Side-chain replacements in a nanobody directed at Tmel_0100

The target is the putative regulatory protein Tmel_0100, or possibly one domain of it, with the sequence: MFGLINIGFGNVIAGDRIVAIVNPESAPLKRLKEDAKEEGKLIDATYGRKTRAILISDSNHIILSAIQPETIAQRFMQSFFEIEEQLERIRRKG

The starting nanobody (VHH) is: DVQLQASGGGSVQAGGSLRLSCVASQNVFSGPGTGWYRQVPGSQRERVALIRATVLYYAGSVEGRFTISRDNAKNSIYLQMNNLKPEDSAVYYCRAIDRSDYWGQGTQVTVSS

Structure prediction before any mutation:
Amino acid sequence: MFGLINIGFGNVIAGDRIVAIVNPESAPLKRLKEDAKEEGKLIDATYGRKTRAILISDSNHIILSAIQPETIAQRFMQSFFEIEEQLERIRRKG
Amino acid sequence: DVQLQASGGGSVQAGGSLRLSCVASQNVFSGPGTGWYRQVPGSQRERVALIRATVLYYAGSVEGRFTISRDNAKNSIYLQMNNLKPEDSAVYYCRAIDRSDYWGQGTQVTVSS
């Protein structure tokens, strides 16, 4: 589906609503999790596995994934290429 | 209605540098996709450099030589082009995908050997 990105264990997210994909090592993960949990904005999609990527939504939800950030980034860009191809098909027909 | 104005093209010798700018009349570069494309007459437009969220993409032929950047406060994106080659000669177009698919008018880059 356009705009949906697999983040592991059958979980998908709306790619258009994500503003950042960050490595847990580059951010204080514990504080991010605590703050998001306190506000009811933590989405844990790791199934108890080690957090490998943190996704930040445009509604300030913090989404945790056990998928490496490089893999999620590749999926984000592939989803964008699919959107481009659809737009190109429409433009060529018109 | 949104207008994208591309500028900064010109003629340079191989090995030279240029910096392209694209300014939008509204905030459209915060959307789900934006970037630079180029087209040589008779060919399809090709991707050069793209931004989605914090993810960057570069075509293999330009990676390491070109850098895309975005300044949302100025409604602008940029393309710094270093170590230019004759095969980089093309019309360069900026694009924003937001509520609609917006294109700039293009700016010509000509690299002579």

Residues are numbered sequentially along each chain, without an antibody numbering scheme. The site on the target combines a largely hydrophobic helical face, including Met77, Phe80, Phe81, Glu84 and Leu87, with a strand running from Val19 to Val22. All structures and binding outcomes here are computed, and none is measured. Each step alters the binder and is compared with the reference, the best design up to that point.

1. G33M/I97M greatly weakens the modelled interaction. In the reference, Gly33 of CDR1 grazes target Phe80, while Ile97 of CDR3 rests against Phe80 and Leu87. The variant cannot be placed reliably on the target. Methionine may crowd the space at 33 or fit less snugly at 97, but the two effects cannot be separated.

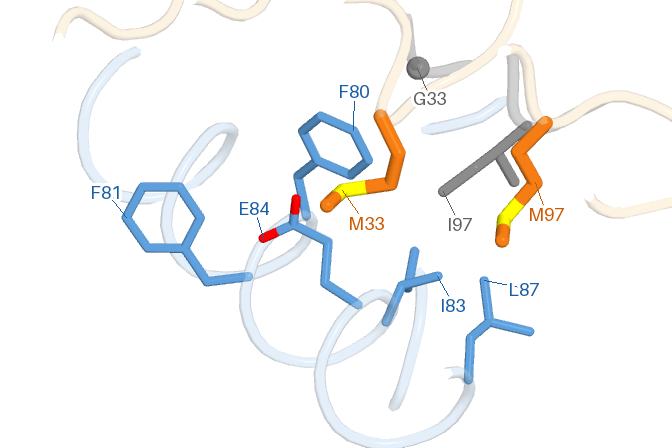
G33M/I97M overlaid on the earlier pose near Phe80, Glu84 and Leu87, with old side chains gray, new ones orange and target residues blue. In every panel, a dashed line is a polar contact in that particular model; a bond that most other predictions lack is treated as absent in the text.

2. With I51L/D101N, predicted binding is much weaker. Ile51 of CDR2 only brushes target Phe80, and Asp101 of CDR3 lies against target Leu87. Although one replacement merely moves a branch and the other removes a charge, no dependable binding mode emerges, and the old contacts do not explain why.

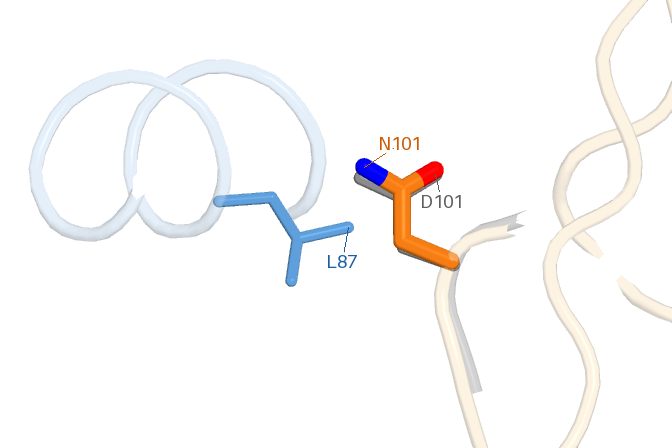
D101N overlaid on the earlier pose beside target Leu87.

3. The L50R/I97L variant is predicted to bind far more weakly. Leu50 of CDR2 sits among target Met77, Phe80 and Phe81, a nonpolar patch that should accommodate a charge poorly. The position of the variant is uncertain, however, and reshaping Ile97 beside target Phe80 and Leu87 may also contribute.

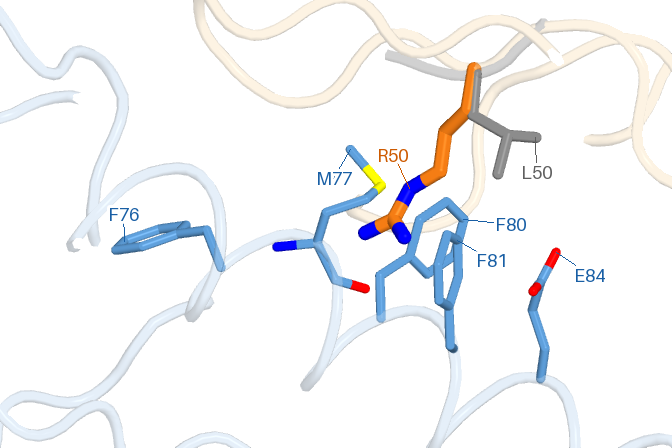
L50R overlaid on the earlier pose near target Met77, Phe80 and Phe81.

4. P32Y makes the modelled interaction much weaker. Pro32 of CDR1 lies against target Asp16, and with tyrosine the complex has no well-defined arrangement. The large aromatic side chain may be hard to fit at this point in the loop.

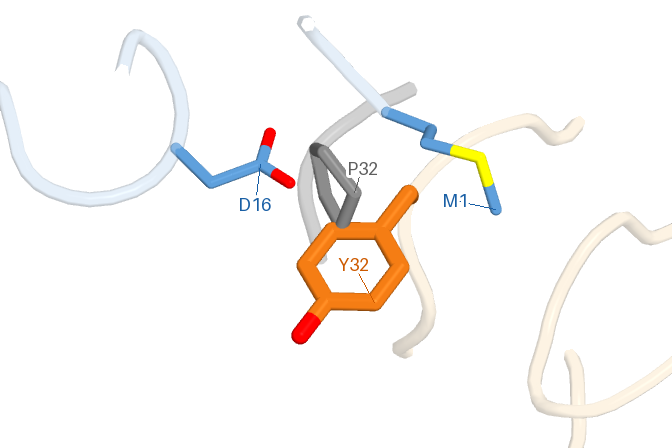
P32Y with target Met1 and Asp16.

5. Predicted binding falls sharply with Y57I. Tyr57 of CDR2 covers target Met77 and Phe81, whereas the isoleucine variant finds no reliable placement. Hydrophobicity alone seems insufficient here, perhaps because a short, branched side chain cannot span both residues as a flat ring does.

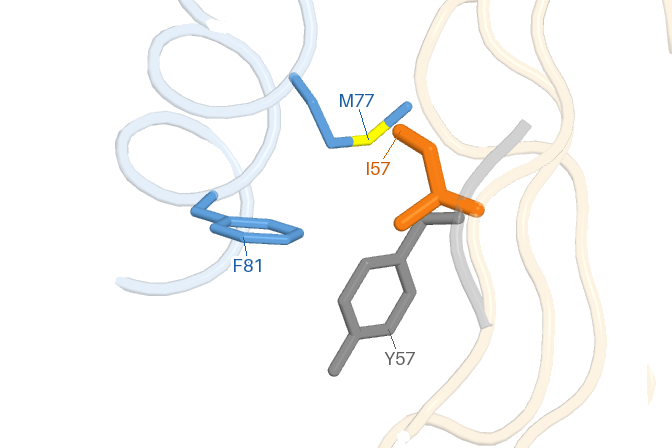
Y57I overlaid on the earlier pose beside target Met77 and Phe81.

6. T54N strengthens the modelled interaction and is carried forward into a new reference. Like threonine before it, Asn54 of CDR2 contacts target Ala20 and forms a hydrogen bond with the backbone of Ile21. The unchanged contacts do not explain the gain, though the longer amide may meet the strand at a better angle.

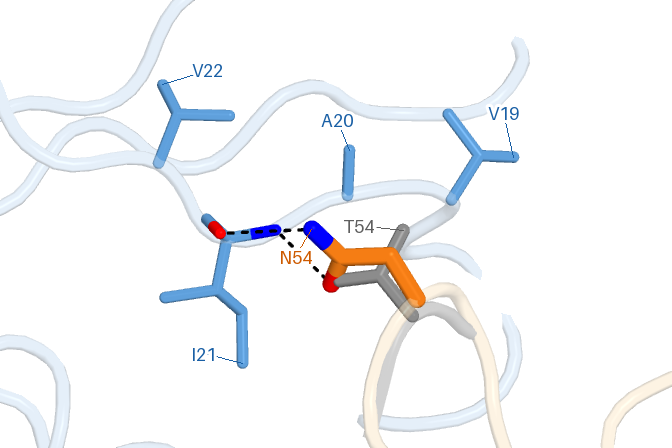
T54N beside target Val19 to Val22.

7. L50R on its own is predicted to bind much more weakly. The leucine's contacts with target Met77, Phe80 and Phe81 give way to a complex of uncertain geometry. Arginine is thus sufficient for a loss like that of step 3, probably because burying its charge among these side chains is costly.

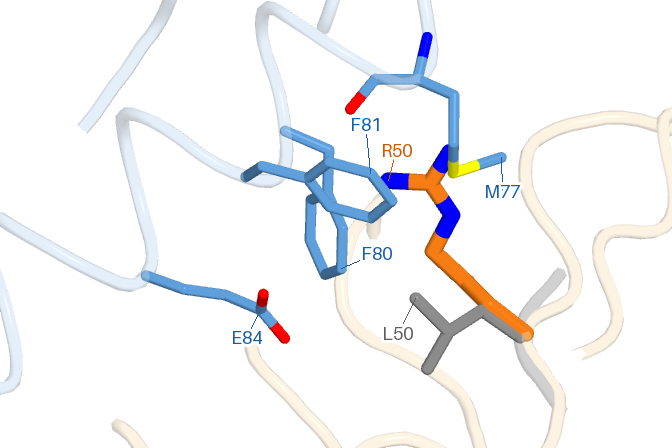
L50R overlaid on the earlier pose near target Met77, Phe80, Phe81 and Glu84.

8. Under R52K the modelled interaction gets far weaker. Arg52 of CDR2 lies against target Phe76 and Phe80 and hydrogen-bonds to the Phe76 backbone; lysine keeps only the packing with Phe76. Binder Leu50 also loses Met77 and Phe81, and Ile97 loses Leu87, although Asn54 gains Ile21. Since the charge is preserved, arginine's flat guanidinium group and its several hydrogen-bond donors are probably what matter.

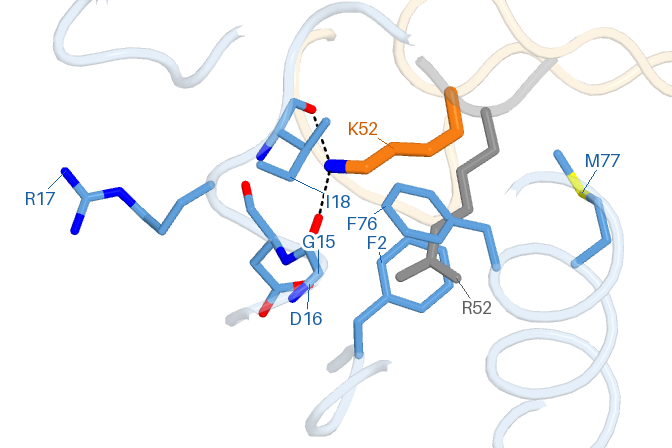
R52K with target residues including Asp16, Ile18, Phe76 and Met77.

9. R52N/N54F brings a large drop in predicted binding. Asn52 lacks the arginine's contacts and just skims target Phe2 and Met77. Phe54 touches Phe2, Phe76 and the stretch from Ile18 to Ile21, but the backbone hydrogen bond is gone. The binder shifts, with Pro32 moving from Asp16 to Met1 and Ala53 leaving Val19. Broader nonpolar contact apparently cannot make up for the lost polar anchors.

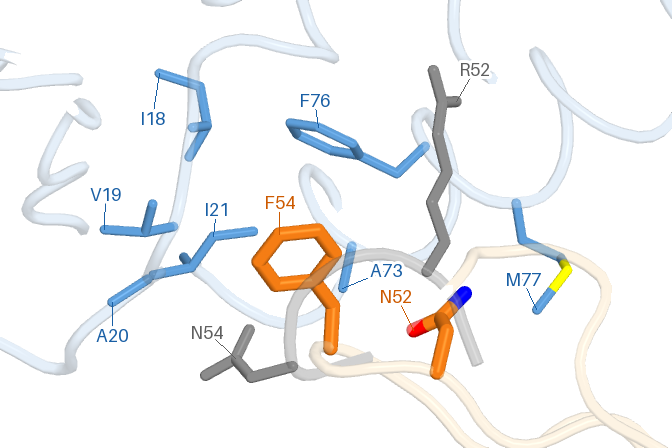
R52N/N54F with target Ile18 to Ile21, Phe76 and Met77.

10. The R99Y variant is expected to bind far more weakly. Arg99 of CDR3 has no persistent partner on the target, yet replacing it leaves the binder's placement unresolved. Direct contacts offer no explanation; an effect on loop shape or overall charge is possible.

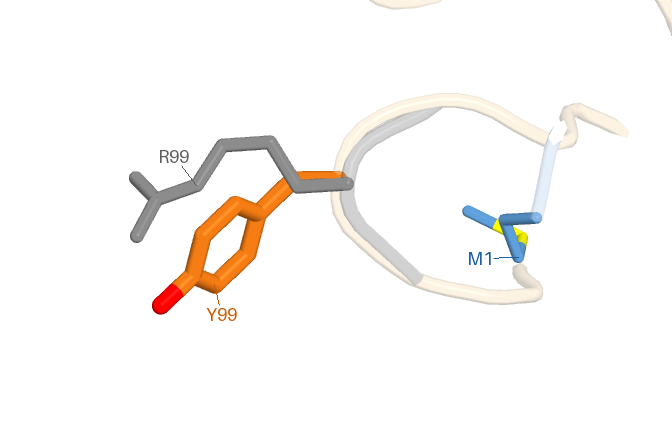
R99Y overlaid on the earlier pose near target Met1.

11. With P32I the binder is predicted to bind more tightly, and this design becomes the reference. Proline lay against target Asp16, whereas isoleucine packs with Phe80. An aliphatic side chain plausibly suits that ring better than proline suits a carboxylate. Given the result for tyrosine in step 4, the benefit seems to depend on shape as well as hydrophobicity.

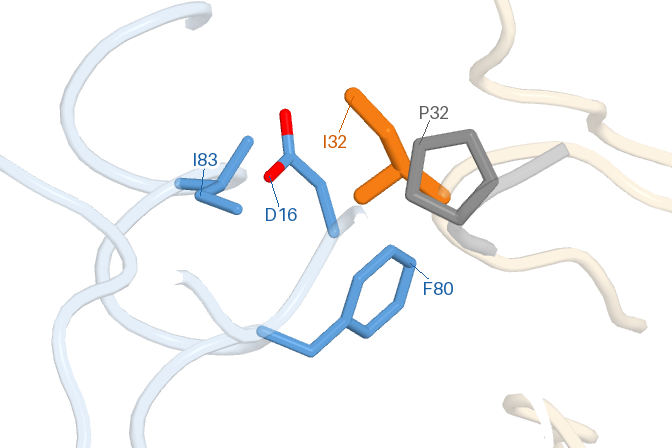
P32I with target Asp16, Phe80 and Ile83.

12. The modelled interaction gets stronger with S30N/L56Y, and both replacements join the reference. Position 30 of CDR1 makes no lasting target contact before or after, and position 56 of CDR2 remains at the fringe of target Met77. Elsewhere, binder Ile32 gains Ile83, while Ala53 and Val55 lose Phe76. The benefit may come indirectly from loop adjustment, and it cannot be assigned to either replacement.

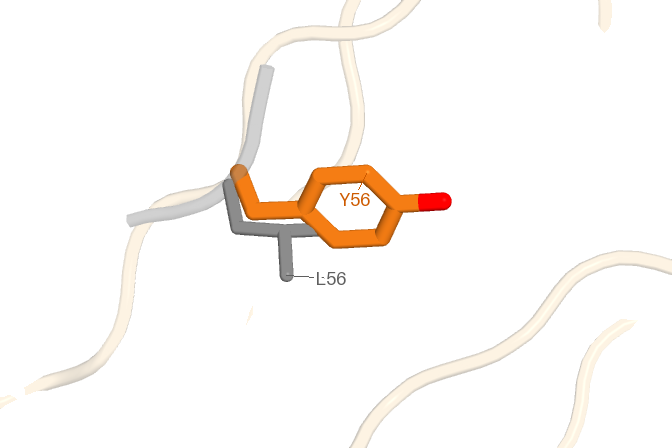
L56Y, with no target residue close enough to be drawn.

13. G33K/I51L weakens predicted binding severely. Both original residues make only glancing contact with target Phe80, and the variant has no trustworthy orientation. Lysine adds bulk and charge beside an aromatic ring, which could be unfavorable. Neither position has been changed alone, however, so the cause remains open, as in steps 1 and 2.

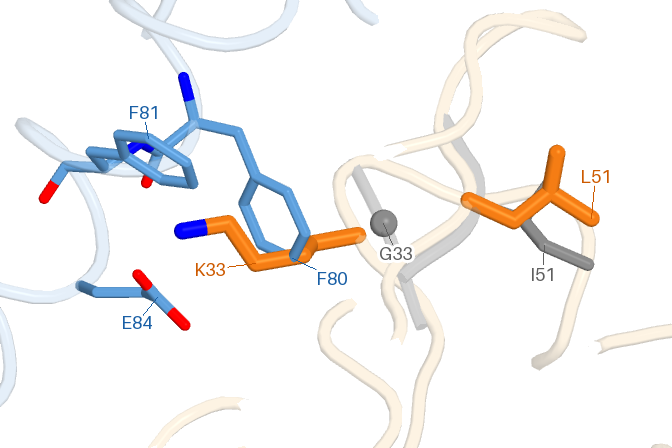
G33K/I51L overlaid on the earlier pose near target Phe80, Phe81 and Glu84.

14. After N54S, the modelled interaction is much weaker. Asn54 in the current reference packs with both Ala20 and Ile21 of the target. Serine retains Ala20 and the hydrogen bond to the Ile21 backbone, but loses the packing with Ile21. This suggests that the hydrogen bond is not enough, and that asparagine's extra reach counts too.

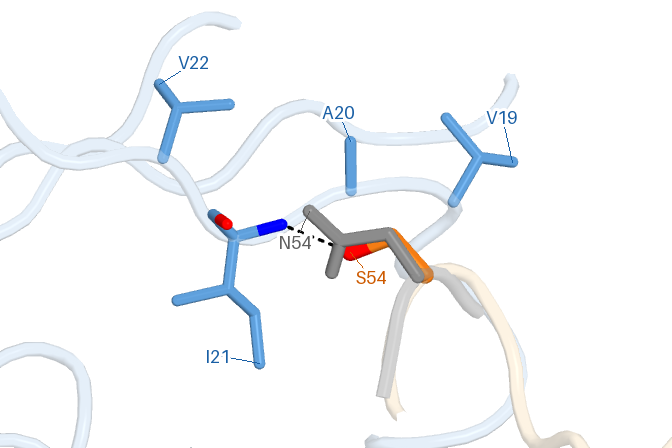
N54S beside target Val19 to Val22.

15. R95T is predicted to bind far more weakly. Arg95 of CDR3 forms a salt bridge with target Glu84, which a short, neutral threonine cannot reproduce. The variant adopts no clear binding mode, so the role of the missing charge pair can only be inferred.

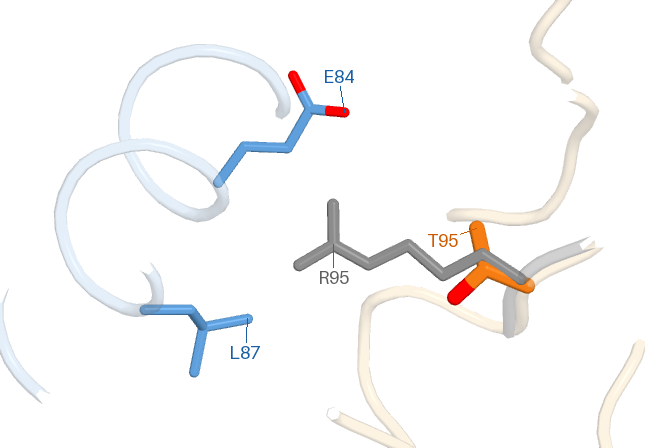
R95T overlaid on the earlier pose near target Glu84 and Leu87.

16. The reversion N54T produces a much weaker modelled interaction. Threonine keeps target Ala20 but loses both the packing and the hydrogen bond with Ile21, and binder Val55 regains Phe76. Threonine did form that bond in the starting design, so its fit appears to depend on the surrounding replacements. Asparagine is preferred in both settings.

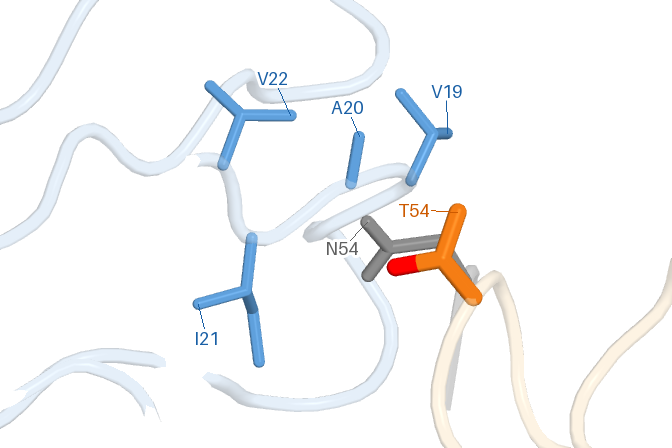
N54T beside target Val19 to Val22.

17. With R95G, predicted binding is weaker. The salt bridge to target Glu84 disappears, and binder Ile32 loses Ile83. Together with step 15, this supports a contribution from the charge pair. Glycine costs less than threonine, a difference that the salt bridge cannot explain because both lack it.

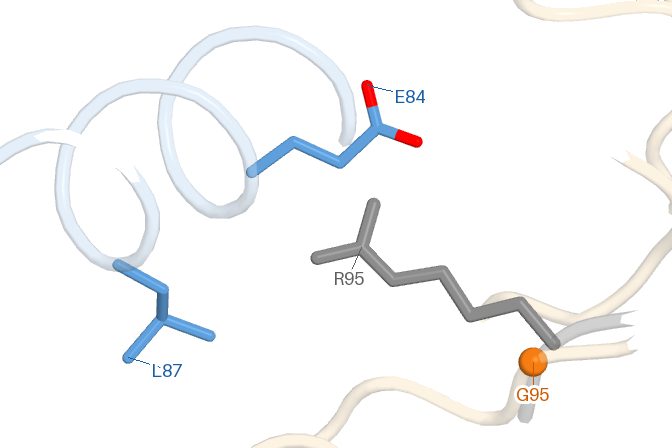
R95G near target Glu84 and Leu87.

18. G31W/R52F weakens the modelled interaction greatly. Trp31 of CDR1 only grazes target Val19, where glycine had no steady partner. Phe52 contacts Phe2, Met77, Phe80 and Phe81, but cannot make the arginine's hydrogen bonds to Ser79 and the Phe76 backbone. The binder moves: Ile32 trades Phe80 and Ile83 for Phe76, and Leu50 leaves Phe80. Framework Arg47 gains a salt bridge to Glu85 and a hydrogen bond to the Phe81 backbone, evidently without compensating. The result is consistent with Arg52 anchoring the binder, though the tryptophan may share responsibility.

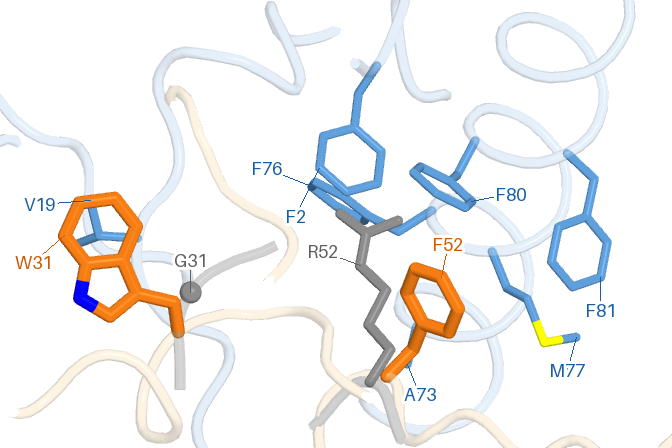
G31W/R52F with the old binder laid onto the new pose, near target Phe2, Val19, Met77, Phe80 and Phe81.

19. The V55F variant is predicted to bind much more weakly. Val55 of CDR2 fits against target Ala73 and Met77. Phenylalanine keeps Ala73 and reaches Ile21 and Phe76, but gives up Met77. The ring may be too large for the spot that valine occupies and so be forced to point elsewhere.

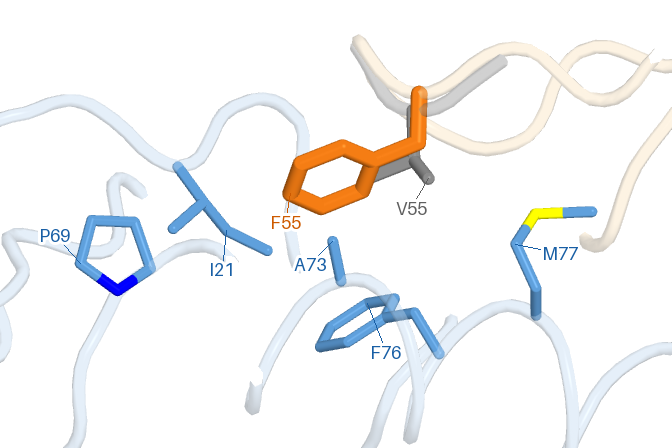
V55F with target Ile21, Ala73, Phe76 and Met77.

The best design overall is the reference from step 12, which carries S30N/P32I/T54N/L56Y. It is predicted to bind far more tightly than the starting nanobody, with a confidently modelled interface. Its sequence is: DVQLQASGGGSVQAGGSLRLSCVASQNVFNGIGTGWYRQVPGSQRERVALIRANVYYYAGSVEGRFTISRDNAKNSIYLQMNNLKPEDSAVYYCRAIDRSDYWGQGTQVTVSS

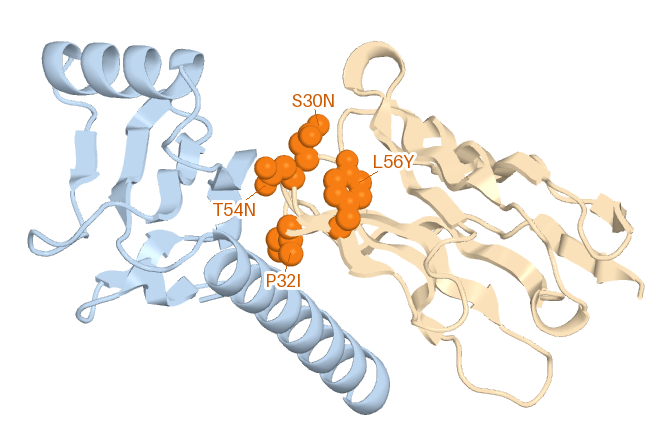
The final complex, with the target pale blue, the binder pale orange and the side chains that differ from the start as orange spheres.

For this target, the predictions favor nonpolar side chains of well-matched shape on the helical face. Binder Leu50 and Tyr57 cover Met77 and Phe81, a small Val55 fits against Ala73 and Met77, and Ile32 meets Phe80 and Ile83. Ile97 and Asp101 contact Leu87, although neither is tested alone.

The favored polar anchors are arginine at 52, bonding to target Ser79 and the Phe76 backbone, and asparagine at 54, bonding to the Ile21 backbone. Target Glu84 pairs with binder Arg95 and with the untested framework residues Tyr37 and Arg47.

The models argue against arginine at 50, lysine at 52, isoleucine at 57, aromatic rings at 32 or 55, shorter side chains at 54, and removal of Arg95. Even Arg99, which has no steady contact, is better kept than exchanged for tyrosine. Throughout, added bulk is not predicted to repay the loss of a well-placed contact.